Designing a minibinder against a DUF1223 domain-containing protein

The site on this DUF1223 domain-containing protein from Oceanicaulis consists largely of loops, with nonpolar side chains lying among arginines and acids. A binder has to cover the oily groups without leaving buried charges short of partners. All structures and binding outcomes here come from computation, and none has been measured.

The target sequence is MLTWLSVLAVLFQAHAAPSHETQAMPERAVPAPSDSVRVVELFTSQGCPLCPSANQLLAEFGAEENVIALAWGVNYWDAYGWTDQFAMPEFVDRQKAYVEAGEAMRVYTPHFVLNGAPEQLRFDPDRISAAFNASPPIRAARIEETGTGALTLALTGERATPAEIWIVQYEPGVQTRQIESGRNAGLRMTHFNMVRAVEKLADWNGGEASYVLPDTADGLDAVVLVQDGQGGRLLSAAKLP

The starting binder sequence is MKKFKFTEKELIKILYLLYYLMDDFEDRIKEVKKAGSKNSKEIKKILKKQIFIAESISEIVERELIEARRQ

Modelled complex:
């Protein structure tokens, strides 16, 4: 029933588009590069032997137009002798939400999630690339700028269940680290768009709503993710300006 | 050691399959425990031996993968 309602909500939003399509981007809206986006998340570890290759693949996806690519460091490989420099416990919490929603038995790395979809994609680079190429884009989240310069997230539409609004801040681009111990000892490991902070901003219960977006920390970029419940599909996403 | 060289891509696929197999065997052990079948002790022993073999092979593949990446 929820899946059918989500499909109807998407169709309803498309049919309920304003009769003035030339006014889809009002003066105070912050233009997205496109009306649609793909989001790829990777759960990765400096201690995971498959993860150097996965990090490179994420960077390739992130180079494509209208793609938001995010890498989340996980700490459960640290027991093998190298403490991951990007890992935080709350990133594993996010991974566990996806694992539970997808009815998987355990966390694993590398773990790709496409648009918050529950498919389990064990790392096979050819299968991951095929799934990425086949993934349908989602709606870009609408970000508006107030007269004072503050940014807001504008949401519309009916919902049967709450959505979660997440703010993710990440180091943009490539970061390279020398790995001195553990199962990847001796590698100079490349990282792309490593997440540094995540915050649940609010729950959204449907209807017209506006949420003030926080300032982005110096040196970081930020994205907003609107997610259908805990570990659910992404409804919309946008990079903050 | 130099009879056949696997590429980096091939080593990644081999390692992915080994990790997948080890996880699958561990899940089967959990299922056997829950079912409590008469042959559960023997089945668990076989699965544990297969996990040990897969782990041993994965360690070799991991070392080869590191070497491939250094080139």
């Amino acid at each position: 029933m929820l899946t059918w309602l989500s499909v109807l909500a998407v169709l309803f939003q498309a049919h309920a588009a304003p009769s003035h399509e030339t006014q889809a981007m009002p003066e105070r809206a912050v233009p997205a590069p496109s009306d649609s986006v793909r989001v790829v998340e990777l759960f990765t570890s400096q201690g995971c032997p498959l993860c150097p290759s996965a990090n490179q693949l994420l960077a390739e996806f992130g180079a494509e137009e209208n793609v938001i690519a995010l890498a989340w460091g996980v700490n459960y490989w640290d027991a093998y002798g190298w403490t991951d420099q990007f890992a935080m416990p709350e990133f594993v919490d996010r991974q566990k939400a996806y694992v539970e929603a997808g009815e998987a038995m355990r966390v694993y790395t590398p773990h790709f999630v496409l648009n918050g979809a529950p498919e389990q994609l064990r790392f096979d680079p050819d299968r991951i690339s095929a799934a990425f190429n086949a993934s349908p884009p989602i709606r870009a989240a609408r970000i508006e700028e107030t007269g004072t310069g503050a940014l807001t997230l504008a949401l519309t539409g009916e919902r049967a269940t709450p959505a979660e609004i997440w703010i993710v801040q990440y180091e943009p681009g490539v970061q390279t680290r020398q790995i001195e111990s553990g199962r990847n000892a001796g590698l100079r490991m490349t990282h792309f768009n490593m997440v540094r902070a995540v915050e649940k901003l609010a729950d959204w219960n449907g209807g017209e709503a506006s949420y003030v977006l926080p300032d982005t920390a110096d040196g970081l970029d930020a994205v907003v993710l609107v997610q259908d419940g805990q570990g659910g599909r992404l409804l919309s996403a946008a990079k903050l300006p | 050691m130099k009879k056949f060289k696997f590429t980096e891509k091939e080593l990644i696929k081999i390692l992915y399959l080994l990790y997948y197999l080890m996880d699958d065997f561990e899940d089967r052990i959990k299922e056997v425990k829950k079912a409590g079948s008469k042959n559960s002790k023997e089945i668990k022993k076989i699965l544990k031996k297969q996990i040990f073999i897969a782990e041993s092979i994965s360690e070799i593949v991991e070392r080869e993968l590191i070497e491939a990446r250094r080139q």

The 71-residue binder meets the target with two helices. The first lies against the target's Leu50 and the stretch from Arg122 to Pro125, and the second runs past its Pro49, Arg183 and Leu187. Each trial alters the best design so far, called the parent, and all edits are to the binder.

Trial 1 makes R70S in the second helix, where the arginine only grazes the target's Ala185 and Gly186. The predicted effect is neutral, and the parent stays. Serine makes no lasting contact, which suggests that the long cationic side chain adds little here.

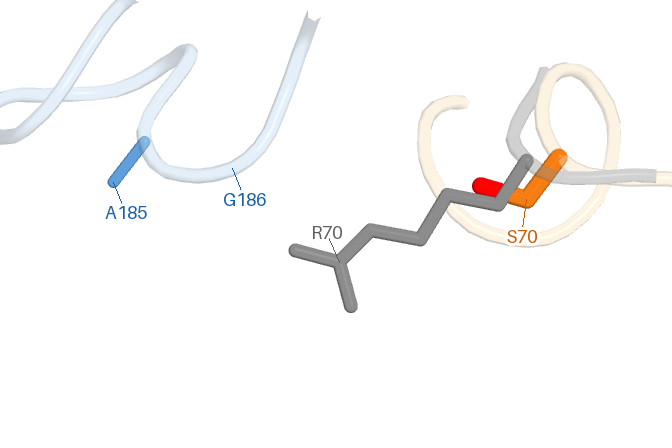
R70S near the target's Ala185 and Gly186, with the old side chain in gray, the new one in orange and target residues in blue. These views use one predicted model apiece and draw its polar contacts as dashes; the description keeps to bonds found in a majority of the models.

Trial 2 tests R69F. The binder's Arg69 rests on the target's Pro52 and Leu187 and hydrogen bonds to Ser53 and the Pro49 backbone. Predicted binding hardly changes, so the edit is not kept. Phenylalanine lies against Pro52, Ser53 and Leu187, while the binder's Arg70 gains a hydrogen bond to the target's Gly186 backbone. These contacts may offset the lost bonds.

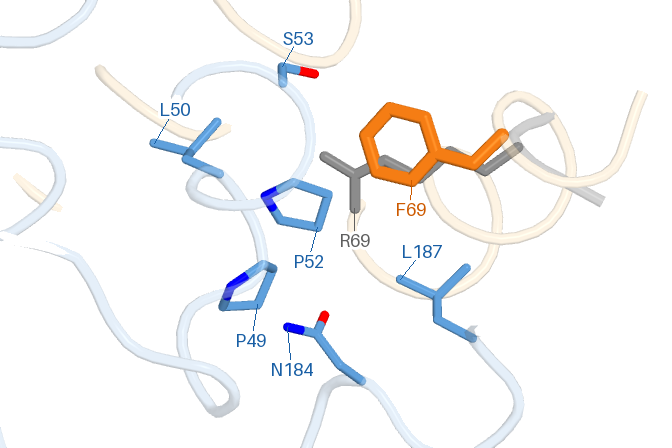
R69F with the target's Pro49, Pro52, Ser53 and Leu187.

Trial 3 makes I12W in the first helix, where isoleucine sits against the target's Leu50, Phe123 and Pro125. The predicted effect is strongly negative, and isoleucine stays. No reliable bound arrangement emerges, probably because the indole ring is too large for this nonpolar patch.

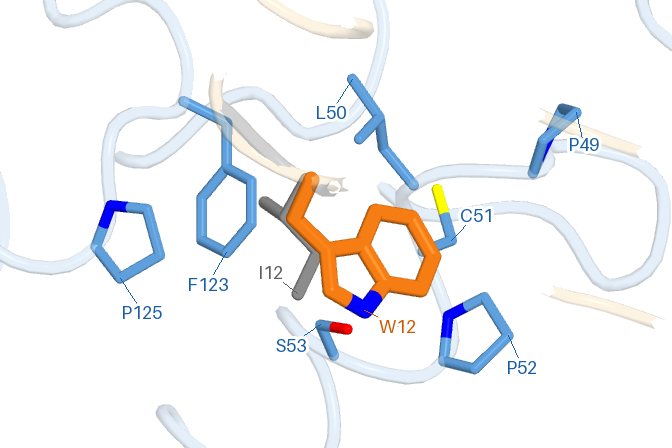
I12W laid onto the parent's pose, near the target's Leu50, Phe123 and Pro125.

Trial 4 is I66V, at a second-helix isoleucine that brushes the target's Arg183, Asn184, Ala185 and Leu187. Here the predicted effect is positive, and the variant becomes the parent. Valine packs against the target's Pro49 and Leu187. Being shorter by one carbon may let it settle closer while remaining nonpolar.

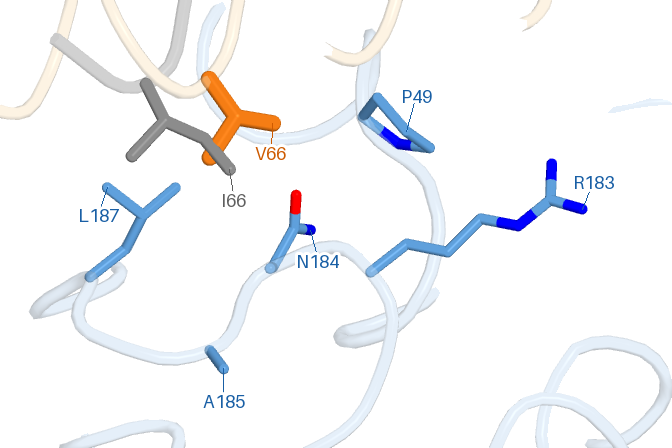
I66V among the target's Pro49, Arg183, Asn184, Ala185 and Leu187.

Trial 5 combines L65F and R69Y. The binder's Leu65 touches the target's Leu50, while Arg69 contacts Pro52 and Leu187 and hydrogen bonds to Ser53. Together they have a large negative predicted effect and are discarded. The complex cannot be modelled with confidence. Since position 69 tolerated a ring earlier, crowding at 65 is plausible, but tyrosine's hydroxyl or the combination could also be responsible.

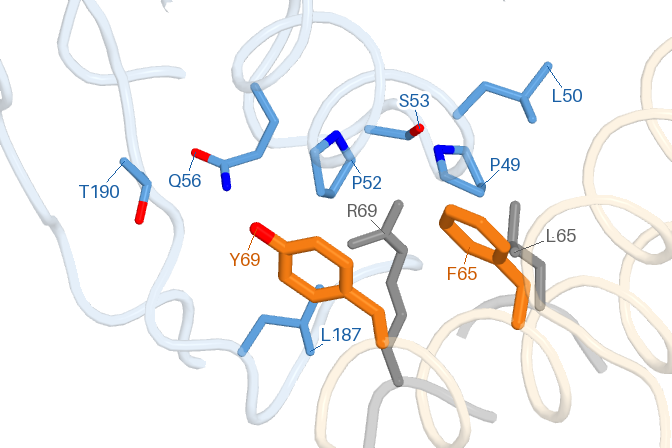
L65F and R69Y near the target's Leu50, Pro52, Ser53 and Leu187.

Trial 6 returns to I12W, now alongside Val66, with Ile12 still touching the target's Leu50, Phe123 and Pro125. The predicted effect is again strongly negative, and the parent stands. Once more no dependable pose appears, so the edit on the other helix seems to have made no room for tryptophan.

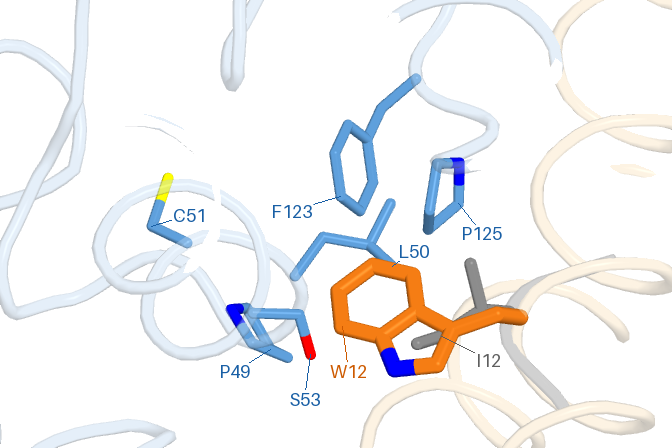
I12W overlaid on the parent's pose, with the target's Leu50, Phe123 and Pro125.

Trial 7 makes Y19V, replacing a first-helix tyrosine that leans on the target's Arg122. A strongly negative predicted effect rules it out. The variant has no convincing placement. Valine is short, cannot hydrogen bond through its side chain and favors helices only weakly, any of which could matter beside this polar loop.

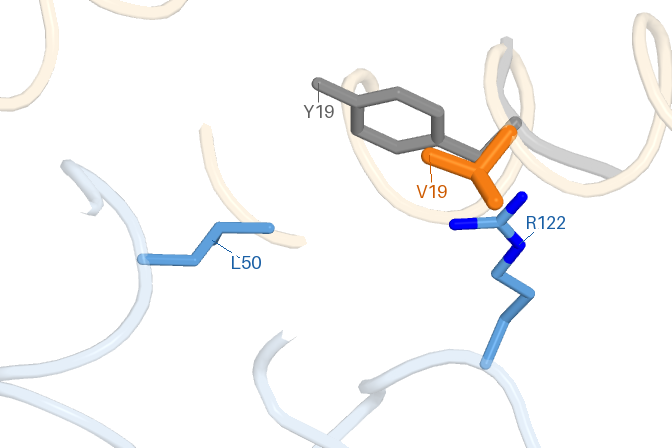
Y19V laid onto the parent's pose, beside the target's Leu50 and Arg122.

Trial 8 introduces D23P a turn further along, where aspartate forms a salt bridge with the target's Arg122. The predicted effect is sharply negative, and aspartate is retained. No trustworthy complex results. Proline removes the charge and also lacks the backbone NH that a helix needs, so the two likely costs cannot be separated.

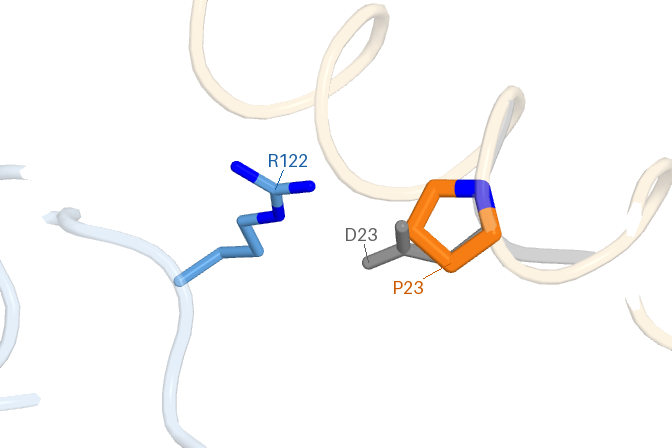
D23P placed on the parent's pose, next to the target's Arg122.

Trial 9 tries I12V at the isoleucine contacting the target's Leu50, Phe123 and Pro125. This has essentially no predicted effect, and the parent is unchanged. Valine keeps the same partners, and the binder's Leu15 picks up the target's Pro49. The position apparently accepts a slightly smaller aliphatic group far more readily than a bulky ring.

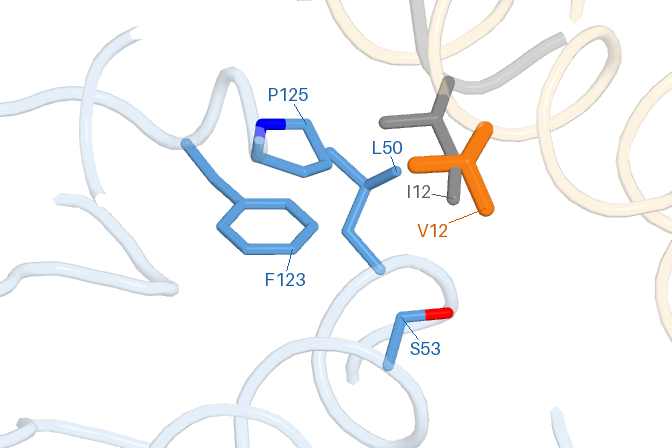
I12V against the target's Leu50, Phe123 and Pro125.

Trial 10 makes E62S in the second helix. The glutamate lies against the target's Pro49 and pairs with Arg183. The predicted effect is negative, so the edit is dropped. Serine still touches Pro49, but the salt bridge is gone, which probably explains the decline. The binder's Arg70 also shifts its hydrogen bond from the target's Ala185 backbone to that of Gly186.

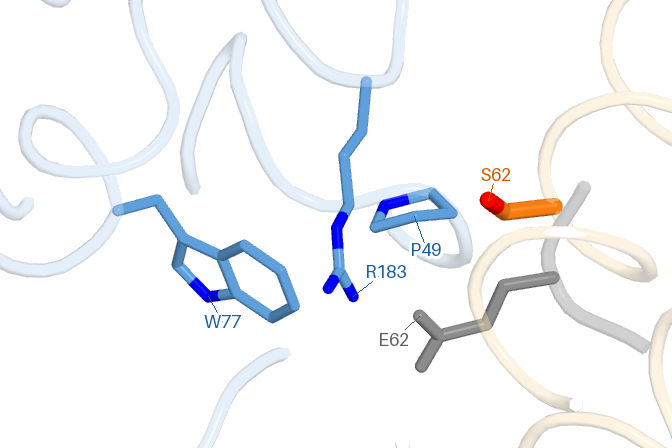
E62S with the target's Pro49, Trp77 and Arg183.

Trial 11 pairs K13R with V66E. The binder's Lys13 forms salt bridges with the target's Asp124 and Asp126, and Val66 packs against Pro49 and Leu187. For the pair, the predicted effect is strongly negative, and neither edit is kept. The binder finds no well-defined position. K13R preserves charge, whereas V66E puts a carboxylate against nonpolar groups, making it the likelier cause, although neither is tested alone.

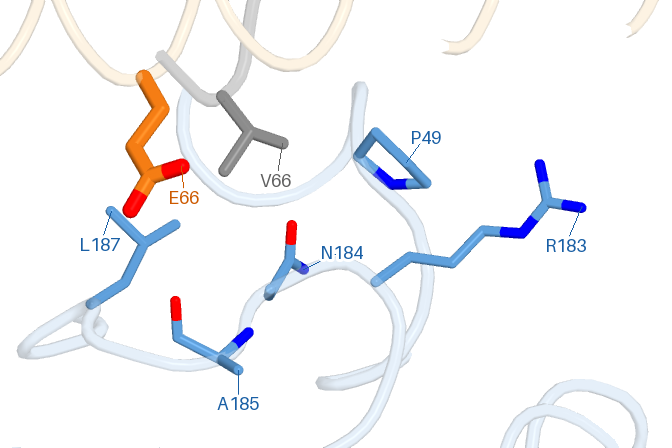
V66E near the target's Pro49, Arg183 and Leu187.

Trial 12 shortens two acids with E26D and E62D. The binder's Glu26 scarcely reaches the target's Met105 and Arg106, while Glu62 touches Pro49 and pairs with Arg183. The predicted effect comes out negative, leaving the parent in place. The binder shifts and Asp26 pairs with the target's Arg122, but Asp62 makes no bridge to Arg183. The binder's Ile12 also leaves Phe123 and Pro125, and Lys13 loses Asp126. Together with E62S, this suggests that position 62 needs reach as well as charge, though E26D may contribute.

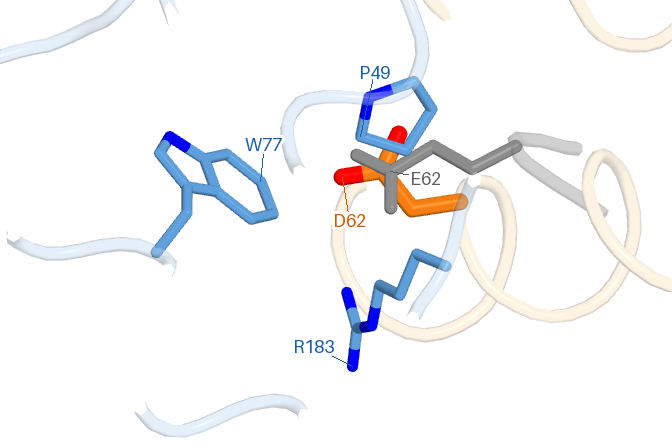
E62D beside the target's Pro49, Trp77 and Arg183.

Trial 13 reverses a charge with E8K, at a glutamate that hydrogen bonds to the target's Ser53. Its predicted effect is negative, and glutamate remains. Lysine finds no stable partner, and the binder's Ile12 and Arg70 lose contact with the target's Phe123 and Ala185, respectively. The original hydrogen bond may help seat this end of the helix.

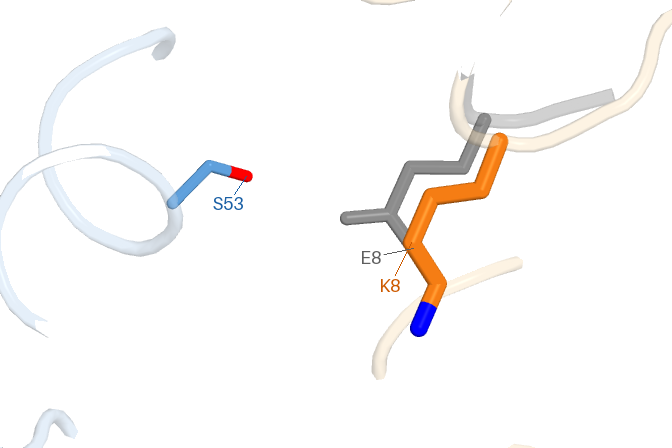
E8K near the target's Ser53.

Trial 14 makes Y20R, at a first-helix tyrosine with no consistent target contact. The predicted effect is positive, giving a new parent with Arg20 and Val66. The new side chain lies against the target's Arg122, and the binder's Glu59 gains contact with Arg183. Arginines can stack despite their like charges, particularly with acids nearby, which may account for the gain.

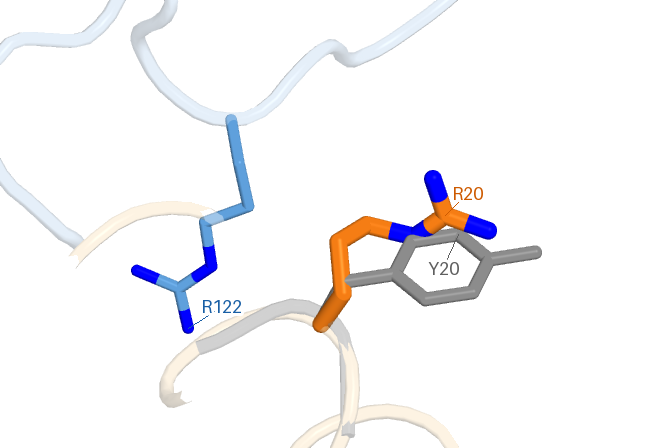
Y20R next to the target's Arg122.

Trial 15 is Y16G. This tyrosine packs against the target's Arg122, Asp124 and Arg127, and also hydrogen bonds to Arg127. The edit has a large negative predicted effect and is set aside. Glycine only skims the target's Leu50 and Phe123, the binder's Tyr19, Glu59 and Leu65 lose contacts, and its Arg20 ends up near the like charge of the target's Arg127. Removing the ring probably leaves a gap, and glycine may also loosen the helix.

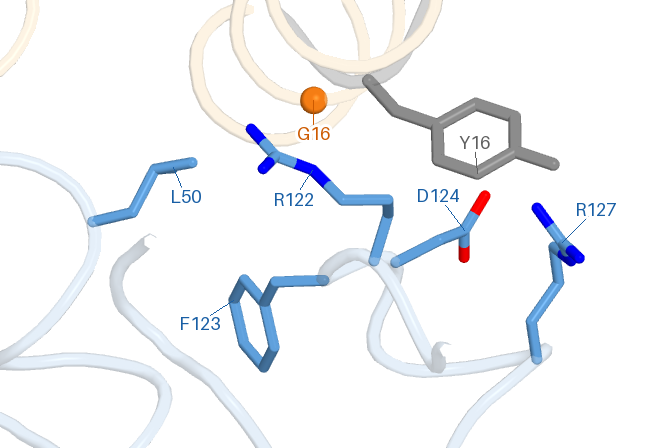
Y16G with the target's Leu50, Arg122, Phe123, Asp124 and Arg127.

Trial 16 combines Y19N and K38A. The binder's Tyr19 now touches the target's Leu50 and Arg122, while Lys38, in a loop, has no regular contact. The predicted effect is positive, and both edits are carried forward. Asn19 stays against Arg122 and hydrogen bonds to the target's Phe123 backbone, and Ala38 remains off the interface. The binder shifts, so that its Tyr16 takes over Phe123 and Pro125 from Ile12, its Met22 meets Arg122, and its Lys13 loses Asp124. Asparagine offers a hydrogen bond that valine could not, a plausible source of the gain, but a contribution from K38A cannot be excluded.

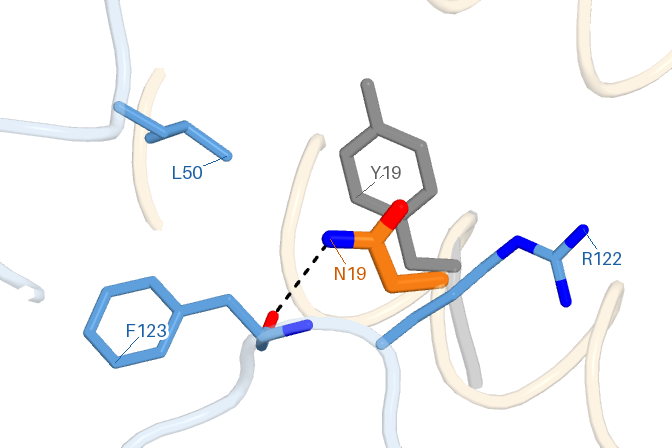
Y19N with the old binder laid onto the new pose, near the target's Leu50, Arg122 and Phe123.

This variant, carrying Y19N, Y20R, K38A and I66V, is the best overall. It is predicted to bind far better than the starting design, and its interface is modelled with confidence.

The final sequence is MKKFKFTEKELIKILYLLNRLMDDFEDRIKEVKKAGSANSKEIKKILKKQIFIAESISEIVERELVEARRQ

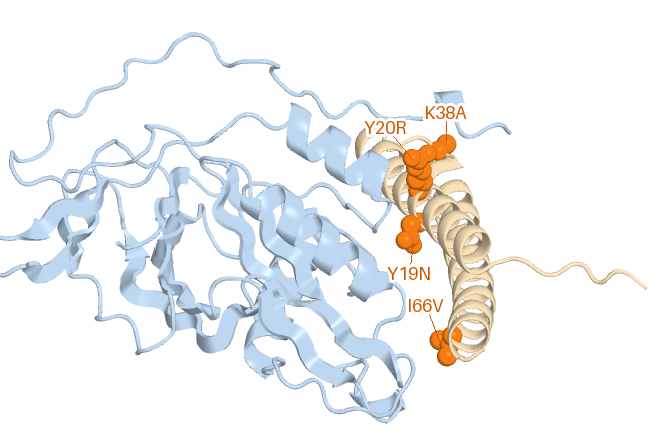
The final complex, with the target in pale blue, the binder in pale orange and side chains that differ from the start as orange spheres.

The predictions favor a first helix that matches the target's mixed surface from Arg122 to Arg127. Binder position 16 suits a large ring such as tyrosine, covering Phe123, Asp124 and Pro125, while a modest aliphatic side chain at 12 joins Leu15 against the target's Leu50. In the final model, asparagine at 19 bonds to the target's Phe123 backbone, arginine at 20 pairs with Asp124, and acids at 23 and 26 meet Arg122, with 23 also reaching Arg127. Glutamate is preferred to lysine at 8.

On the second helix, the predictions favor glutamate at 62, long enough to reach the target's Arg183, and a compact valine at 66. Positions 69 and 70 appear more forgiving. They argue against tryptophan at 12, glycine at 16, valine at 19, proline at 23 and shorter side chains at 62. On the weaker evidence of paired edits, they also discourage rings at both 65 and 69 and an acid at 66.